# Fitting a nanobody to an Acidisoma DUF2147 protein

The site on this DUF2147 domain-containing protein from Acidisoma mixes threonine, valine and leucine on β-strands with loops containing proline and serine. The chemical problem is to cover greasy side chains while giving nearby hydroxyls and backbone groups a partner. Structures and outcomes alike are computed, with no affinity measurements behind them.

Target: MIGLASAAPLAQAGGTKTEVWSGAYHCAQGATGLTLTLLVQPDGGTVGLFEFYPVSANPAVPTGCFDMAGMMDRNHHLVLAPGAWRRRPDNYVTVGLTGDETAGDHLVGTIQGPGCTTFALTRQTTPTQPSACASVTS

Starting nanobody: QVQLQESGGGLVQAGGSLRLSCAASGNTFSSYNMGWYRQAPGKEREFVAAITSRGITFYADSVKGRFTISRDNAKNTVYLQMNSLKPEDTAVYYCASNETDYWGQGTQVTVSS

Computed backbone of the complex, before any changes:
Amino acid sequence: MIGLASAAPLAQAGGTKTEVWSGAYHCAQGATGLTLTLLVQPDGGTVGLFEFYPVSANPAVPTGCFDMAGMMDRNHHLVLAPGAWRRRPDNYVTVGLTGDETAGDHLVGTIQGPGCTTFALTRQTTPTQPSACASVTS
Amino acid sequence: QVQLQESGGGLVQAGGSLRLSCAASGNTFSSYNMGWYRQAPGKEREFVAAITSRGITFYADSVKGRFTISRDNAKNTVYLQMNSLKPEDTAVYYCASNETDYWGQGTQVTVSS
């Protein structure tokens, strides 16, 4: 008797997947919280939202968010360029990022921007908490 | 198991507007990422817009600025407001969840020149 795994298959709607990554990045303002939400298409075309916010080590950093677009390739290499601001703190500029997914649950790489170095993120269980940068229309 | 039902399609002149609705049956809607997709005859199905469970929206470049996706979790409904419609928007529009294999039956949108 062949038993099916009891885990329900999460079939892709049109093959597009949503991913949420959280952690930190480092730029001239210091350590900054980062939540990166990605929508990855089957061909690797990717759009995203770069949300940044204060962390306990750097509580003075403001919250902001901007769009991103780029590619996730078959080798799990991610390149994202910044797009439009959704929420812009005074005197902040957008940044790009390039990184690699490792072990399926870590995304690490570099930030392209003034005084920027690295980012490190961990894949999130899909939380239901609202984003400070969400568009709410109802 | 959830079922999705699209409505609001129809025939409209170029430059016009339509609002599509996607009603979900079941109580898991608020935790799902929802999207709109479309398929024109002889073409592959393409992404149109998505809204995550956290309210974050994404749009295909071809519709950005003209279409607006929204959700009402109390009504288990996703909407697509379609403005400034063009003949190339003609397609069957499908509502779907990105985390499950649930699709609606589709609603036809036809934009005449």

Numbering is sequential along each chain, not by an antibody scheme. Edits always refer to the binder. Initially, its CDR2 supplies most of the interface, helped by CDR1 and the framework.

## 1. I56L

The binder with I56L is predicted to bind less avidly than the starting design. CDR2 residue I56 rests against target T37, L49, S131 and A134, whereas the leucine variant has no reliable pose. The two side chains are isomers, so branching close to the backbone may matter here. Isoleucine stays.

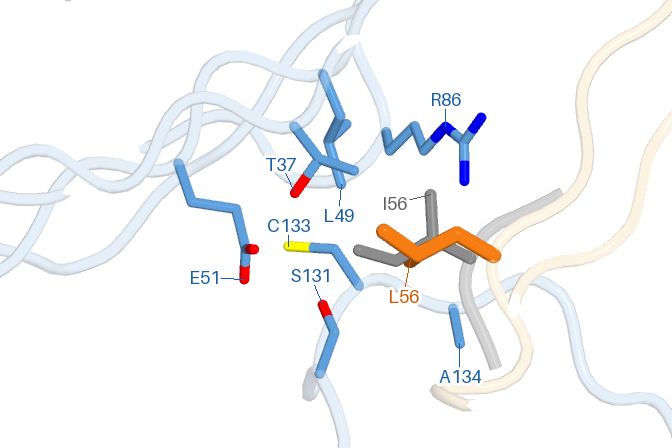
I56L near target T37, L49, S131 and A134, with the old side chain gray, the new one orange and target residues blue. Only one of the repeated predictions is pictured each time, with dashes for its possible hydrogen bonds; the text counts only contacts that most of the models share.

## 2. I56V + E99D

There is reason to expect that I56V + E99D makes binding stronger. Valine keeps only the contact with target L49. In CDR3, E99 has no steady partner, but the shorter D99 packs against target T18 and hydrogen-bonds to its backbone.

The pose shifts: binder T52 reaches target T18, binder R54 gains a backbone hydrogen bond with target S131, and binder G55 loses one with target S135. Neither edit can be credited alone, and both are carried forward.

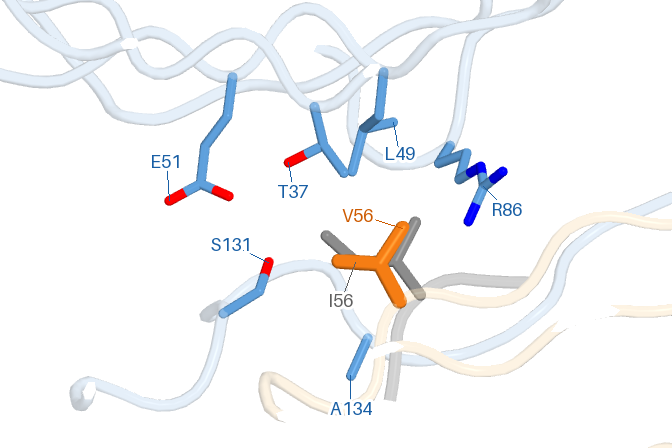
I56V near target T37, L49, S131 and A134.

## 3. G55W + V56Y + T57V

Per the model, G55W + V56Y + T57V probably impairs recognition severely. Beforehand, binder G55 grazes target A134, V56 meets target L49, and the T57 backbone hydrogen-bonds to target R86. No dependable pose remains. Two large aromatics may crowd this stretch of CDR2, and the candidate is dropped.

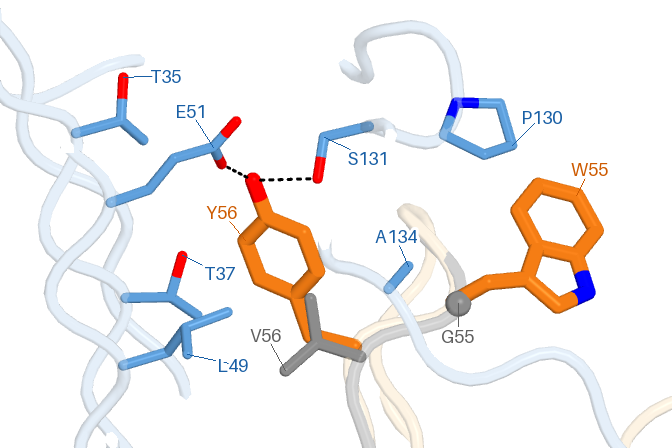
V56Y and G55W near target L49, P130, S131 and A134.

## 4. S53T

In the S53T variant, the predicted interaction is essentially preserved. Either side chain at this CDR2 position only brushes target P127, so the extra methyl seems to find little to cover. Serine stays.

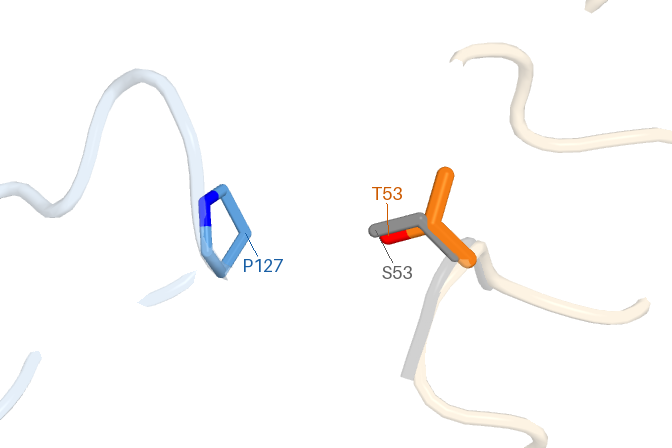
S53T beside target P127.

## 5. N33Y + R54I + Y59W

Carrying N33Y + R54I + Y59W, the binder forms a far weaker predicted interaction than the best design so far. Binder N33, in CDR1, packs on target T18, while Y59 has no steady partner. R54 forms a salt bridge with target E51, lies along target P127, P130 and S131, and hydrogen-bonds to the Q129 and S131 backbone.

The variant cannot be placed reliably and is discarded. Lost polar bonds or added bulk could be responsible.

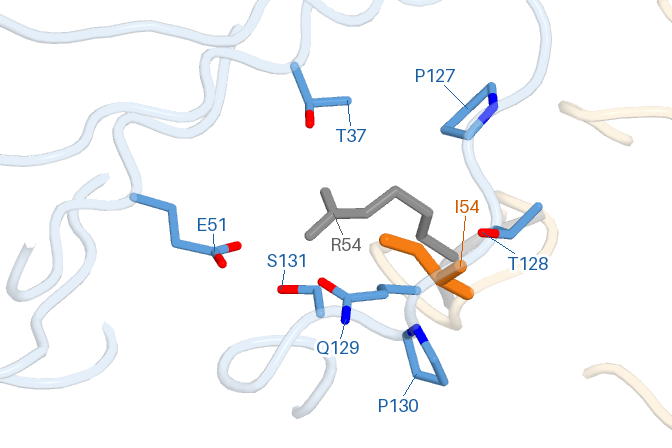
R54I laid onto the earlier pose, near target E51, P127, Q129 and S131.

## 6. T52F

The binder with T52F is expected to bind far more avidly than the best design so far. In CDR2, threonine reaches only target T18, while phenylalanine spans T18, V20 and T37. The ring plausibly buries the methyl groups of these strand residues.

As the pose shifts, binder N33 and D99 gain hydrogen bonds to target T18, and binder V56 reaches target T37. This single edit is kept.

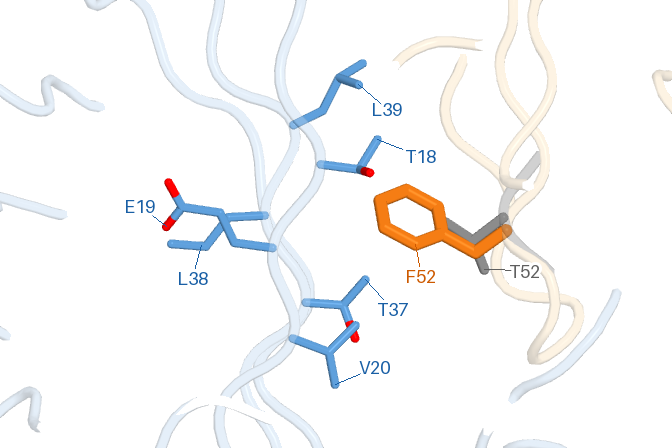
T52F near target T18, V20 and T37.

## 7. G55M

There is reason to expect that G55M makes binding neither stronger nor weaker. In the current pose, binder G55 again shares a backbone hydrogen bond with target S135. With methionine, the pose shifts and that bond gives way to glancing contact with target P130 and A134. The position appears tolerant, but glycine stays.

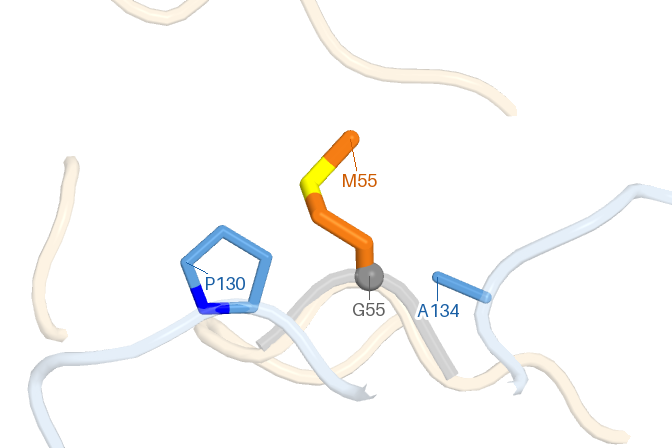
G55M beside target P130 and A134.

## 8. S31F + R54Q

Per the model, S31F + R54Q probably impairs recognition. In CDR1, F31 reaches target P127, where serine has no steady contact. Q54 keeps the backbone bond with target S131 and adds a hydrogen bond to T37, but loses arginine's links to target E51 and Q129 and its packing on S131. The new contacts apparently fail to compensate, and neither edit is kept.

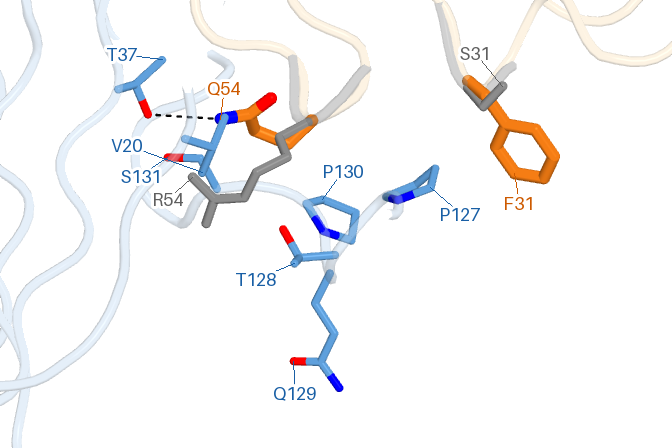
R54Q and S31F near target T37, P127, Q129 and S131.

## 9. F58V

In the F58V variant, the predicted interaction is greatly weakened. CDR2 residue F58 covers target T37, L39, V47, G48 and L49, and no credible pose emerges with valine. A small branched side chain probably cannot span this broad, largely nonpolar patch. Phenylalanine stays.

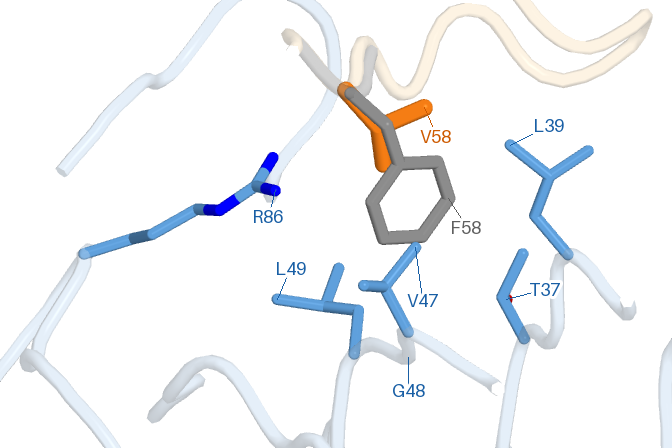
F58V laid onto the earlier pose, near target T37, L39, V47, G48 and L49.

## 10. S30G

Carrying S30G, the binder forms a predicted interaction that roughly matches that of the best design so far. Neither residue at this CDR1 position contacts the target steadily, which fits the outcome. The edit is set aside.

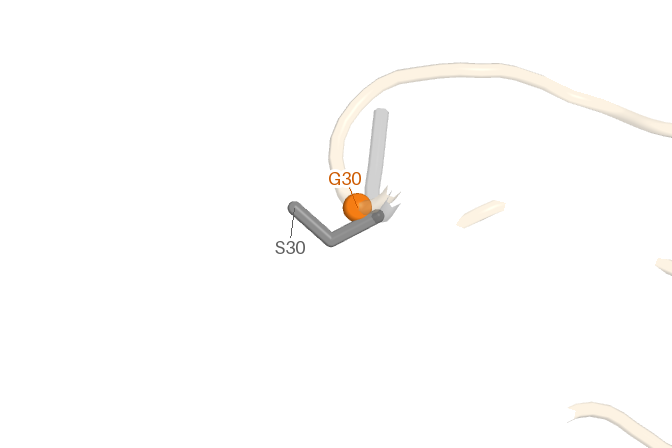
S30G, with no target residue close enough to be drawn.

## 11. S31K + V56A + D99E

The binder with S31K + V56A + D99E is predicted to bind much less avidly than the best design so far. Binder S31 has no steady partner, but V56 packs on target T37 and L49, and D99 hydrogen-bonds to target T18, including its backbone. The variant's pose is uncertain. Alanine may leave a gap and glutamate may overshoot, though their effects cannot be separated. All are dropped.

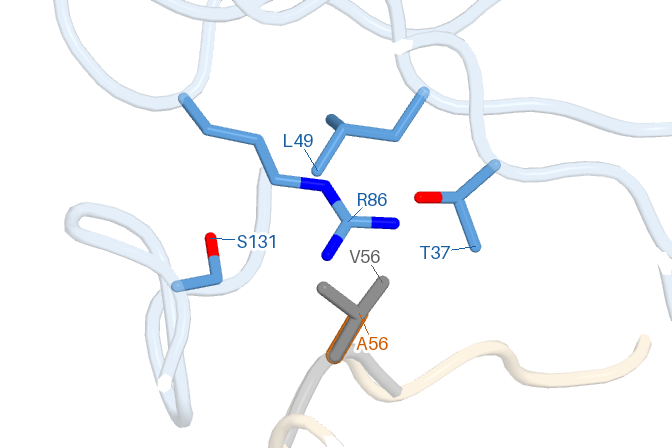
V56A laid onto the earlier pose, near target T37 and L49.

## 12. F52I + V56I + T100F

There is reason to expect that F52I + V56I + T100F makes binding much weaker. I52 only skims target T18, T37 and L39, losing the ring's firm packing. I56 adds target S131 to valine's contacts, while F100, in CDR3, loses threonine's faint touch on target G14.

Binder D99 also loses a hydrogen bond to target T18, although binder R54 gains one to target T37 and binder K64 forms a salt bridge with target D67. Given candidate 6, the missing ring is a likely contributor. Nothing is kept.

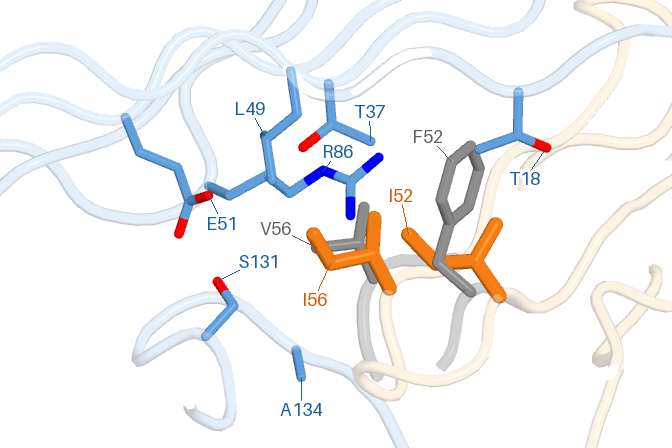
V56I and F52I near target T18, T37, L49 and S131.

## 13. S30G + S53A + R54T

Per the model, S30G + S53A + R54T probably enhances recognition. The pose shifts, and positions without steady partners now lightly touch the target: G30 at T128, and A53 at P127 and T128. T54 packs on target P127 and keeps the backbone bond with S131, giving up arginine's links to E51 and Q129.

The salt bridge is therefore dispensable in this setting, and smaller side chains may let the loops settle together. S30G alone changes little, but the gain cannot be assigned to one edit. All three are carried forward.

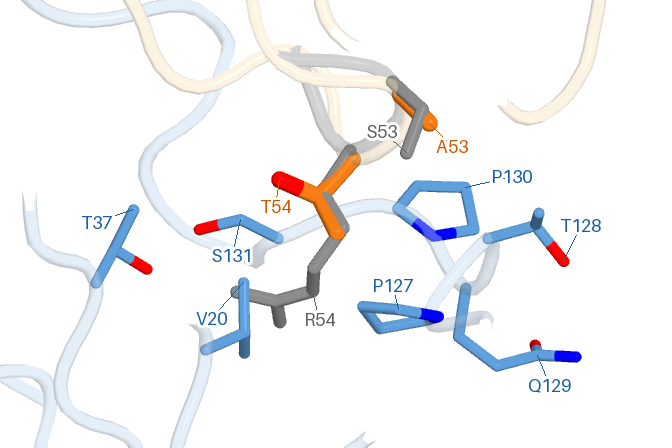
R54T and S53A near target P127, T128 and S131.

## 14. N33K + T54M

In the N33K + T54M variant, the predicted interaction is sharply weakened. Binder N33 packs on and hydrogen-bonds to target T18, while T54 engages target P127 and S131. The longer replacements yield no trustworthy pose. Lysine may miss the short reach to T18, but methionine's share is unknown. Both are dropped.

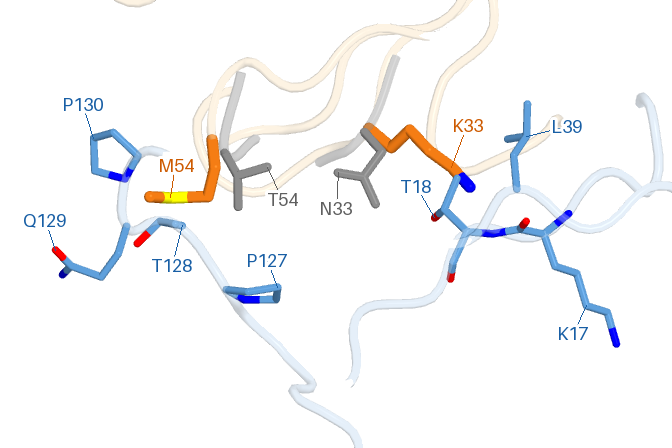
T54M and N33K laid onto the earlier pose, near target T18, P127 and Q129.

## 15. F52L + F58Y

Carrying F52L + F58Y, the binder forms a much weaker predicted interaction than the best design so far. Binder F52 covers target T18, V20 and T37, and F58 covers target T37, L39, V47 and G48. The variant finds no convincing pose. Leucine lacks a flat face, and tyrosine may bury an unpartnered hydroxyl, so either could be costly. Both phenylalanines stay.

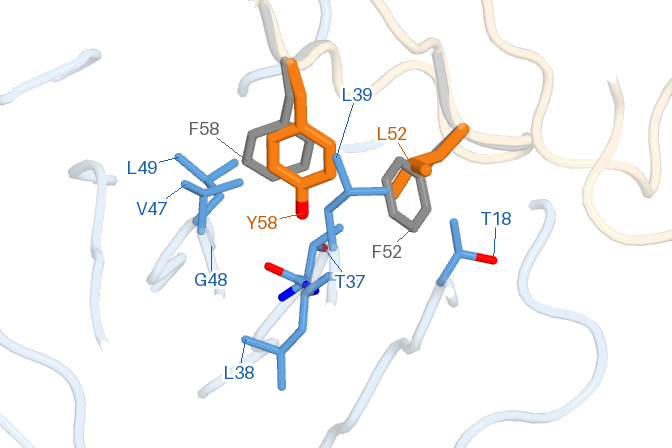
F52L and F58Y laid onto the earlier pose, near target T18, T37, L39 and V47.

## What this target wants

The best design overall is candidate 13, carrying S30G + T52F + S53A + R54T + I56V + E99D. It has a confidently modelled interface and is predicted to bind far better than the start.

Final nanobody: QVQLQESGGGLVQAGGSLRLSCAASGNTFGSYNMGWYRQAPGKEREFVAAIFATGVTFYADSVKGRFTISRDNAKNTVYLQMNSLKPEDTAVYYCASNDTDYWGQGTQVTVSS

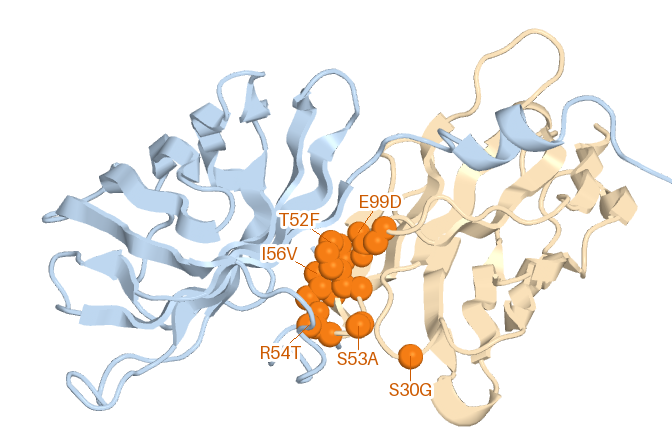
The final complex, with the target pale blue, the binder pale orange and side chains that differ from the start as orange spheres.

The predictions favor phenylalanine at binder positions 52 and 58, covering the target strands around V20, T37, L39 and V47. Single edits support both. They also favor a compact β-branched residue at binder 56 against target T37 and L49, and short polar residues, binder N33 and D99, bonding to target T18, though that evidence comes mostly from combined edits.

Small side chains at binder 53 and 54 appear to suit the target's P127–S131 loop. Backbone hydrogen bonds join binder T54 to target S131 and binder T57 to target R86. Binder F47 and A50 on target L39, N98 on target T18, and W103 on target A13 and G14 complete the interface but are untested.

Binder positions 30, 53 and 55 tolerate the single changes tried. The predictions argue against shrinking either phenylalanine or placing leucine at 56 and, less certainly, against lengthening 33 or 99 or crowding 55 and 56 with aromatics.